# Substitutions in a nanobody against an archaeal DUF59 domain-containing protein

The target is a DUF59 domain-containing protein from Archaea, possibly a single domain of it: MPMMTDLAEEVRKALAKLRNPVSNAPEIFLECDVVIEKMGENILHIILYARDPYSPKLLIYAEAAKRIASKTPGVAKVYVEVRNHFMAEQINLMLNG

The starting nanobody, numbered sequentially along its chain like the target: QVQLQESGGGLVQAGGSLRLSCAASGGTSSIKIMAWFRQAPGKAREFAAGIFVRGGGTDYEDSVKGRFTISRDNAKNTMYLQMNSLKPEDTAVYYCAAIVVVYDEDGDYGDAEIYWGKGTQVTVSS

In silico complex, binder last:
């Protein structure tokens, strides 16, 4: 199991492994500014700042970030928050409600 | 692909009401979000109201909250925008938009695209 100070970096590495199957691009990082904050020993808050506020794929990235981070060893709870997107409030309710 | 047809635009006096419709056809089973955007002359297109197809959650731009109501008839694949207490600054071309989301067979990766209607003119006279 990684040390607590490494957990955010392990999650960042895991998110980067999600690649577009055609372009092989790590789309989450190309389309979002990604901030990962520790909220407790095994609890993470991932904030996705959309670079395109009208991105149609933002929901996909948010759902993937939650799924991938939740499966990372040492993570007990993940909160994913979207910012700078026209449907951010509803996306956030769906992800965290 | 998804096709969107707006209707219901027109000329109305300030304080009046209009109801816009957007009928969706084509690959409509993959539509996740539908929305209304508007573009006033000389301005950028801006979000007005949106609705999640599943669950019906809605979001509104602050300037239209309390005056506009977005709704959807799932059986008809049609979205509506009820616009009340209209003001001259609501004058714009209103565009229907749909976000289509498709996941691969395993559900591990998805893609999305936004489709636009041709727009319908709303003019609010003082």
């Amino acid at each position: 199991m990684p040390m607590m100070t490494d957990l955010a970096e392990e999650v960042r590495k895991a998110l980067a492994k999600l690649r577009n199957p055609v372009s092989n691009a790590p789309e989450i990082f190309l389309e979002c500014d990604v901030v990962i904050e520790k909220m407790g020993e095994n609890i993470l808050h991932i904030i996705l700042y959309a670079r395109d506020p009208y991105s149609p794929k933002l929901l996909i990235y948010a759902e993937a970030a939650k799924r991938i981070a939740s499966k990372t060893p040492g993570v007990a709870k993940v909160y994913v928050e979207v910012r700078n997107h026209f449907m951010a409030e509803q996306i956030n309710l769906m992800l965290n409600g | 692909q998804v096709q969107l047809q707006e209707s219901g635009g027109g000329l109305v006096q300030a304080g009046g009401s209009l109801r816009l419709s957007c009928a969706a056809s084509g690959g409509t089973s993959s539509i996740k979000i539908m929305a209304w955007f508007r573009q006033a002359p000389g301005k950028a297109r801006e979000f007005a109201a949106g609705i999640f197809v599943r669950g019906g959650g809605t979001d509104y731009e602050d300037s239209v909250k309390g005056r506009f109501t977005i709704s959807r008839d799932n059986a008809k694949n049609t979205m509506y925008l009820q616009m009340n207490s209209l003001k001259p600054e609501d004058t714009a071309v209103y565009y229907c938009a749909a976000i289509v989301v498709v996941y691969d067979e395993d559900g591990d990766y998805g893609d999305a695209e936004i489709y636009w209607g041709k727009g319908t003119q709303v003019t609010v006279s003082s």

All structures and changes in binding described here are predictions, not measurements.

## 1. Position 50 in CDR2

With G50K, computed binding goes down sharply. The binder's Gly50 only grazes target Met87, and with lysine in its place the complex cannot be modelled reliably. A long, charged side chain probably finds neither room nor a partner beside this hydrophobic loop residue. The starting design remains the running best.

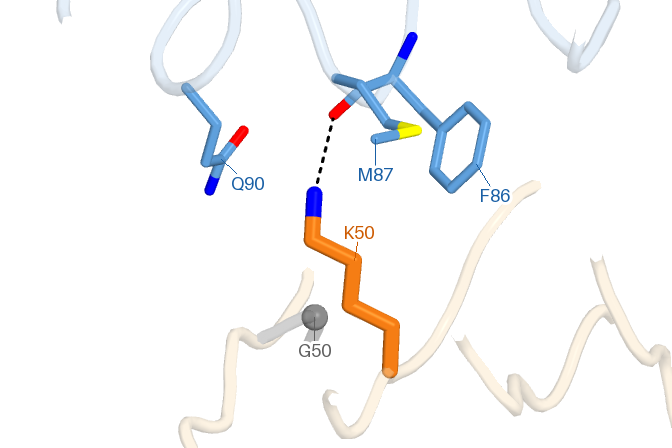
G50K beside target Phe86, Met87 and Gln90, with the old side chain in gray, the new one in orange and the target's residues in blue. These views use one predicted model apiece and draw its polar contacts as dashes; some don't hold up in repeat predictions, and the text doesn't count them.

## 2. Positions 108 and 110 in CDR3

D108Y and G110N together make computed binding go up. The binder's Asp108 makes a backbone hydrogen bond to target Arg67, whereas Tyr108 hydrogen-bonds to the target backbone at Lys17 and Arg19 and rests against Leu18. Asn110 lies against target Ile60, which the glycine hardly reaches.

Nearby, binder Tyr109 gains contact with target Arg19, and binder Ile114 with target Pro56. The larger side chains plausibly let CDR3 cover more surface, though their separate shares are unknown. Both are carried forward.

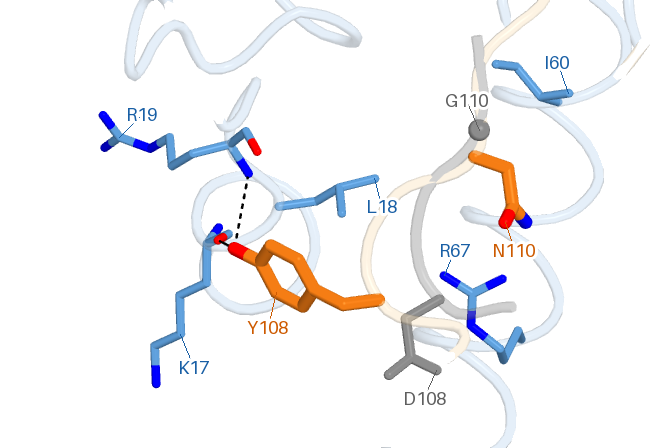
D108Y and G110N with target Lys17, Leu18, Arg19, Ile60 and Arg67.

## 3. Position 59 in CDR2

Computed binding goes down steeply with D59L. The binder's Asp59 sits against target Met87 and Gln90 and hydrogen-bonds to the Gln90 backbone, with its negative charge close to target Glu89. Leucine removes that like charge, yet no dependable complex is predicted. This suggests that the site needs a polar group, and the substitution is dropped.

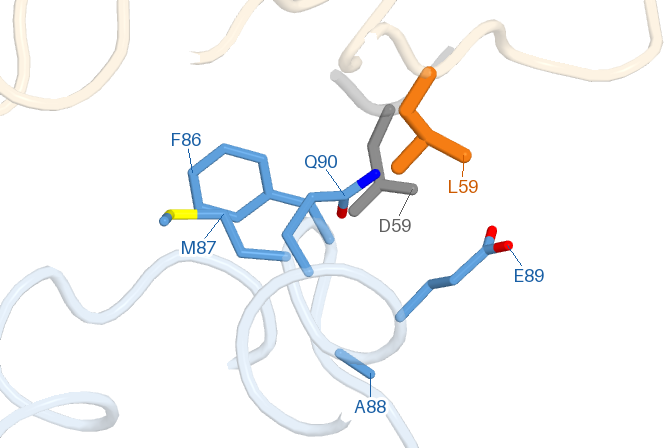
D59L next to the target stretch from Phe86 to Gln90.

## 4. Positions 101, 103 and 114 in CDR3

Combining V101R, Y103K and I114V sends computed binding far down. In the running best, Val101 meets target Ile60, Ile114 meets target Pro56, and Tyr103 just brushes target Glu63. The variant has no trustworthy placement on the target. Putting a charge against Ile60 could be costly, as could shortening the side chain at Pro56, but the effects cannot be separated. None is kept.

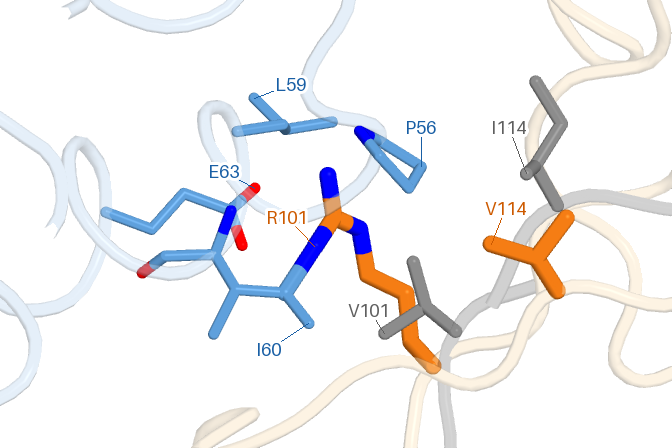
V101R and I114V with target Pro56, Leu59, Ile60 and Glu63.

## 5. Positions 51 and 52 in CDR2 and 113 in CDR3

I51L, F52L and E113Y arrive together, and computed binding goes up. The binder's Phe52 covers target Met87, Gln90, Ile91 and Met94; the smaller Leu52 keeps only Gln90 and Met94. Before and after, binder position 51 hardly contacts target Met87, and position 113 hardly contacts target Pro56.

Elsewhere, binder Ile33 reaches target Phe86, and the backbone of binder Gly107 hydrogen-bonds to target Arg67. The binder's Phe47 and Asp59 lose target Met87, and Asp59 also loses its bond to the target Gln90 backbone. These mixed changes do not clearly explain the gain. All three substitutions join the running best.

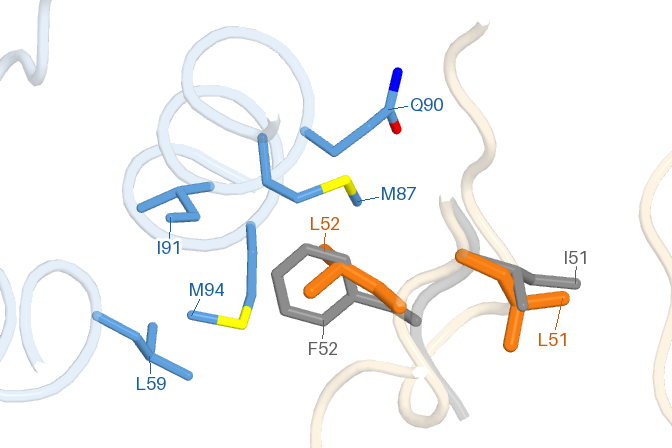
F52L and I51L with target Leu59, Met87, Gln90, Ile91 and Met94.

## 6. Position 109 in CDR3

Y109S brings computed binding down by a large margin. The binder's Tyr109 lies along the target loop from Leu18 to Pro21 and against Glu27, hydrogen-bonding to Asn20, Glu27 and Lys57. Serine holds no lasting contact, presumably because it is too short to span this site.

Neighbouring Tyr108 also loses target Leu18 and its bond to the Lys17 backbone, while binder Phe47 regains target Met87. Tyr109 stays.

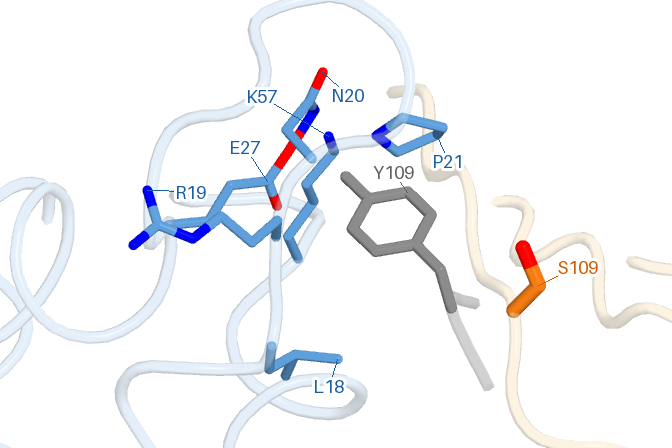
Y109S with target Leu18 to Pro21, Glu27 and Lys57.

## 7. Position 59 in CDR2

Under D59Q, computed binding goes up. By this step the binder's Asp59 offers little beyond a like charge near target Glu89. Gln59 hydrogen-bonds to the target backbone at Phe86, Glu89 and Gln90 and leans on Met87 and Glu89.

Glutamine is longer, neutral and able to donate hydrogen bonds. Given the result with leucine, the likely benefit is shedding the charge while staying polar. Gln59 is carried forward.

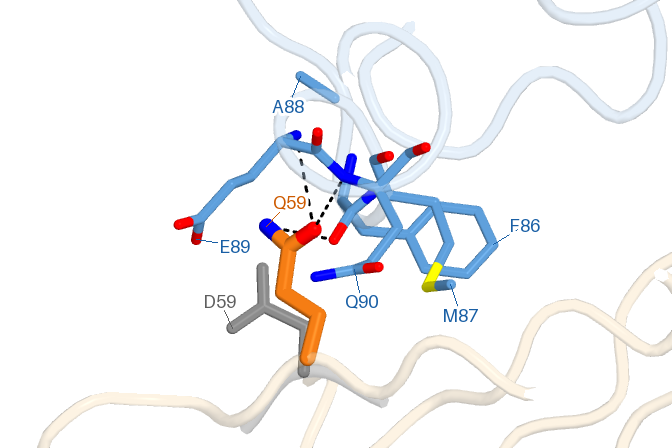
D59Q beside target Phe86, Met87, Ala88, Glu89 and Gln90.

## 8. Position 109 in CDR3

When Y109S is made in the design carrying Gln59, computed binding again goes down heavily. The binder's Tyr109 contacts target Arg19, Asn20, Pro21 and Glu27, whereas Ser109 ends up against target Ile60. Binder Tyr108 likewise leaves target Lys17 and Leu18 for Arg67. The ring at 109 appears to hold this part of CDR3 in position, and the running best retains it.

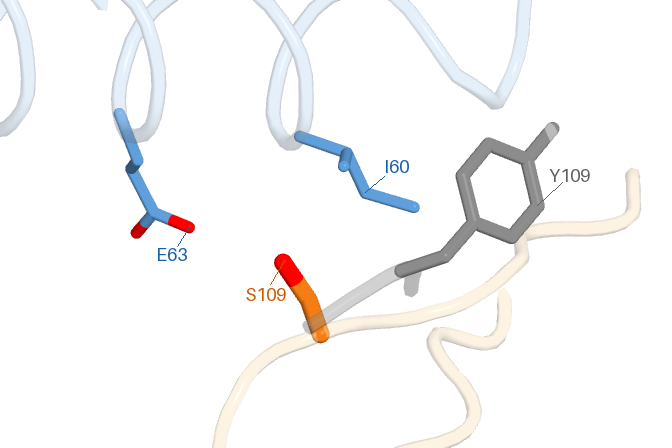
Y109S near target Ile60 and Glu63, with the old binder laid onto the new pose.

## 9. Position 109 in CDR3

Y109H leaves computed binding about level. The binder's His109 keeps contact with target Arg19 and Pro21 but lacks the tyrosine's hydrogen bonds to Asn20 and Glu27. Binder Tyr108 trades its bond to the target Lys17 backbone for a backbone-to-backbone bond with Arg19, and settles against Lys17 and Ile68. Binder Ile114 loses target Pro56.

Set beside serine, histidine suggests that a ring against this loop matters more than the particular hydrogen bonds, although the rearranged Tyr108 may compensate. The running best keeps tyrosine.

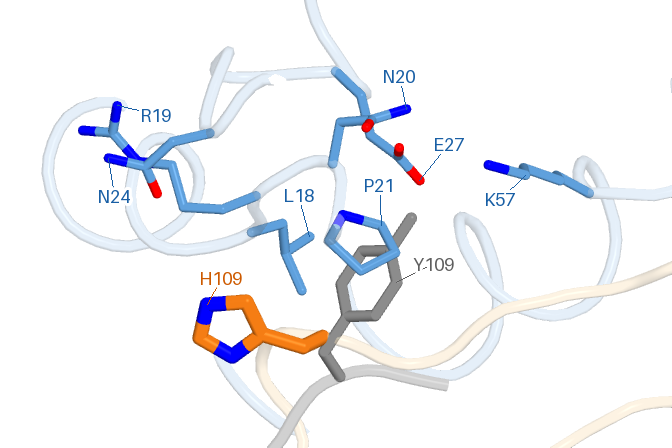
Y109H with target Leu18 to Pro21, Asn24, Glu27 and Lys57.

## 10. Positions 103 and 111 in CDR3

Computed binding goes a long way down with Y103R and D111I. The binder's Tyr103 is only marginally in contact with target Glu63, and Arg103 finds no stable partner. Binder Asp111 forms a salt bridge with target Lys57, while Ile111 merely skims target Ile60.

Binder Tyr108 also loses target Lys17 and Leu18, and Tyr109 loses target Arg19. The missing salt bridge is a plausible cause, but neither substitution is tested alone. Both are discarded.

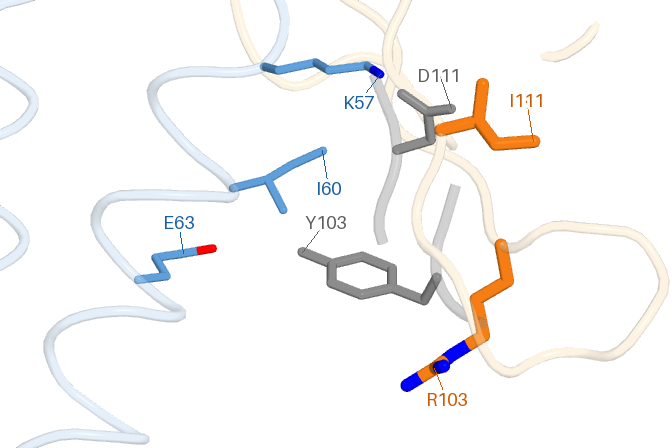
D111I and Y103R with target Lys57, Ile60 and Glu63.

## 11. Position 59 in CDR2 and 109 in CDR3

Pairing Q59Y with Y109K takes computed binding down substantially. The binder's Tyr59 rests on target Gln90 without the glutamine's hydrogen bonds to the target backbone. Lys109 still reaches target Arg19 and Pro21 but loses Asn20 and Glu27. Binder Tyr108 gains target Ile68 and loses its bond to the Lys17 backbone.

Tyrosine may be too bulky at 59, and a positive charge at 109 may sit poorly near target Arg19 and Lys57. Either could account for the fall, and neither is kept.

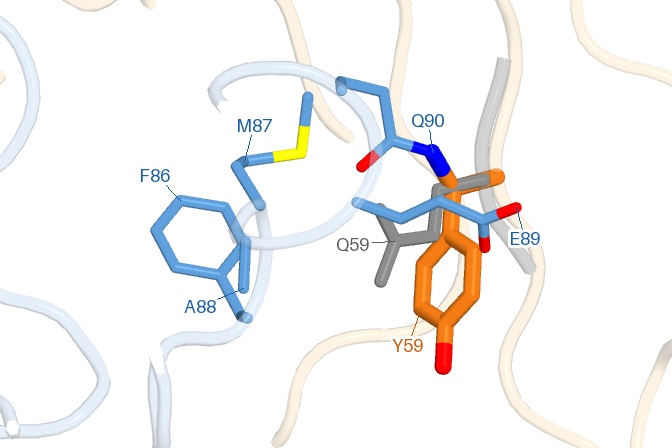
Q59Y beside the target segment from Phe86 to Gln90.

## 12. Position 59 in CDR2 and 108 and 112 in CDR3

With Q59R, Y108E and A112L, computed binding goes down markedly. These replace the binder's Gln59 at target Phe86 to Gln90, Tyr108 at target Lys17 and Leu18, and Ala112 at target Pro56 and Lys57. The resulting complex is too uncertain to read contacts from. Arginine might be expected to pair with target Glu89, but any such benefit does not rescue the combination. The running best is unchanged.

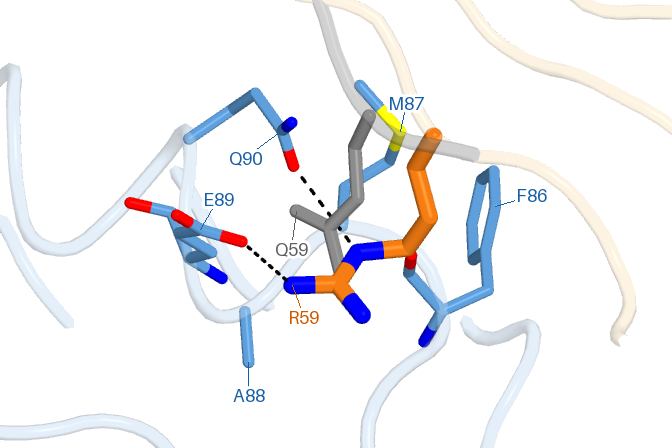
Q59R with target Phe86, Met87, Ala88, Glu89 and Gln90.

## 13. Position 57 in CDR2

G57R makes computed binding go down sharply. The binder's Gly57 scarcely reaches target Gln90, while Arg57 lies against it. Binder Gln59 also gains contact with Gln90, and Tyr109 gains a hydrogen bond to target Lys57. The added contacts do not explain the loss. CDR2 may need glycine's backbone freedom here, and Gly57 is retained.

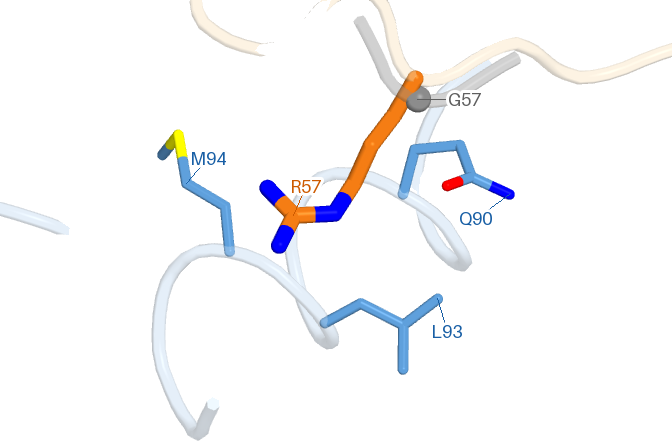
G57R with target Gln90, Leu93 and Met94.

## 14. Position 113 in CDR3

After Y113F, computed binding is essentially unchanged. Either ring on the binder makes only glancing contact with target Pro56, so the hydroxyl seems to contribute little at the interface. Tyr113 remains in the running best.

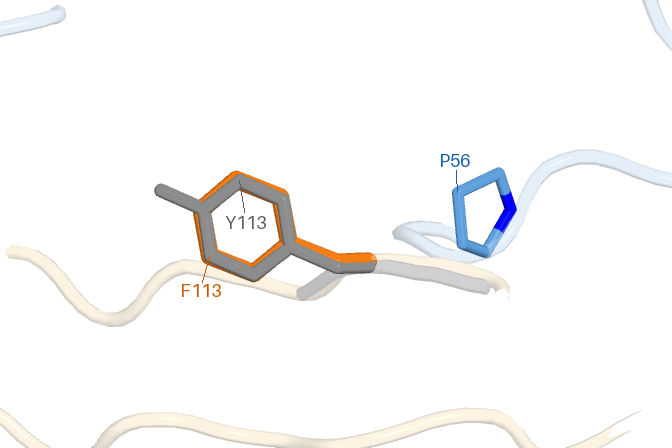
Y113F near target Pro56.

## 15. Position 57 in CDR2 and 112 in CDR3

G57L and A112V together drive computed binding far down. The binder's Gly57 sits at the edge of target Gln90, and Ala112 fits against target Pro56 and Lys57. With both enlarged, no reliable arrangement is predicted. The result fits a preference for glycine at 57, crowding at 112, or both. Neither substitution is carried forward.

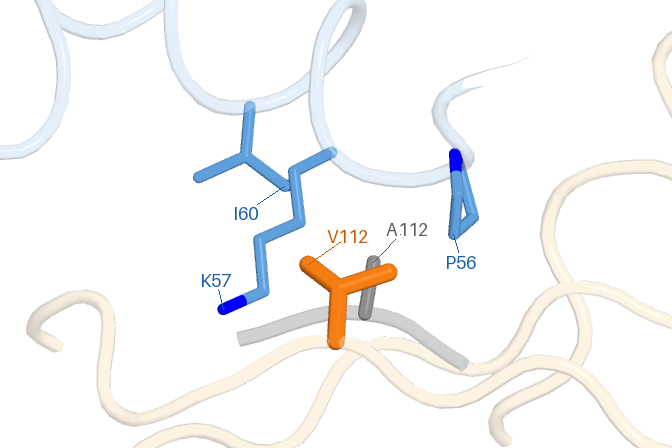
A112V with target Pro56, Lys57 and Ile60.

## 16. Position 114 in CDR3

With I114Y, computed binding goes up. The binder's Ile114 contacts only target Pro56. Tyr114 keeps that contact, extends to target Tyr54 and hydrogen-bonds to its backbone. A ring with a polar tip seems well suited to a loop offering both nonpolar surface and exposed backbone.

Binder Gln59 shifts, giving up its close fit against target Glu89 and its bonds to the Phe86 and Glu89 backbone for a hydrogen bond to the Glu89 side chain. Binder Tyr109 regains its bond to target Lys57. Tyr114 is kept.

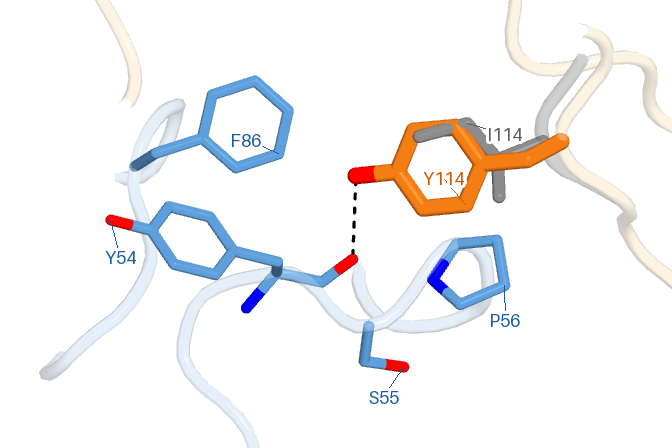
I114Y with target Tyr54, Ser55, Pro56 and Phe86.

## The best design and what the target favors

The best design overall carries I51L, F52L, D59Q, D108Y, G110N, E113Y and I114Y. Its computed binding is far above that of the start, and its interface is predicted with confidence.

Its sequence is: QVQLQESGGGLVQAGGSLRLSCAASGGTSSIKIMAWFRQAPGKAREFAAGLLVRGGGTQYEDSVKGRFTISRDNAKNTMYLQMNSLKPEDTAVYYCAAIVVVYDEDGYYNDAYYYWGKGTQVTVSS

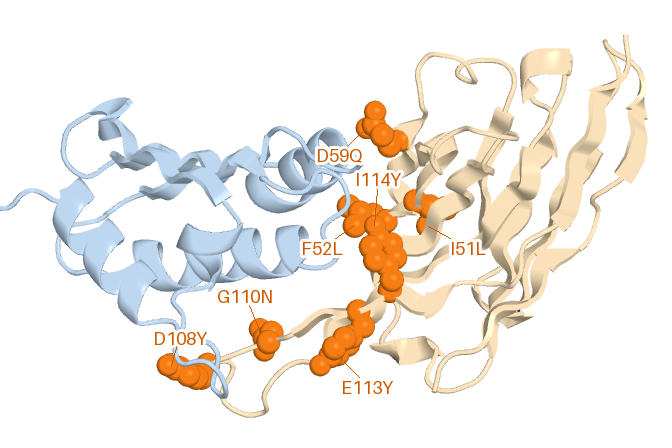
The whole final complex, with the target in pale blue, the binder in pale orange and side chains that differ from the start as orange spheres.

The predictions favor aromatic cover for the target's Lys17 to Pro21 stretch. Binder Tyr108 lies along it beside position 109, where tyrosine or histidine serves and serine is costly.

Around target Tyr54, Pro56, Phe86 and Met87, the modelled interface is largely hydrophobic, built from binder Ile33, framework Phe37 and Phe47, and Ile99. Tyrosine is favored over isoleucine at binder position 114, where it also reaches the target backbone. Along the adjoining target helix, binder Val101 and Asn110 cover Ile60, while Asp111 and the small Ala112 meet Lys57. Val101, Asp111 and Ala112 seem worth keeping, although they are replaced only in combinations.

Near target Glu89 and Gln90, the predictions favor a neutral, polar glutamine at binder position 59 over aspartate, and strongly disfavor leucine. Binder Leu52 supplies nonpolar contact with target Met94. In CDR2, the predictions argue against long, positively charged side chains in place of Gly50 or Gly57, even where the model shows added contact.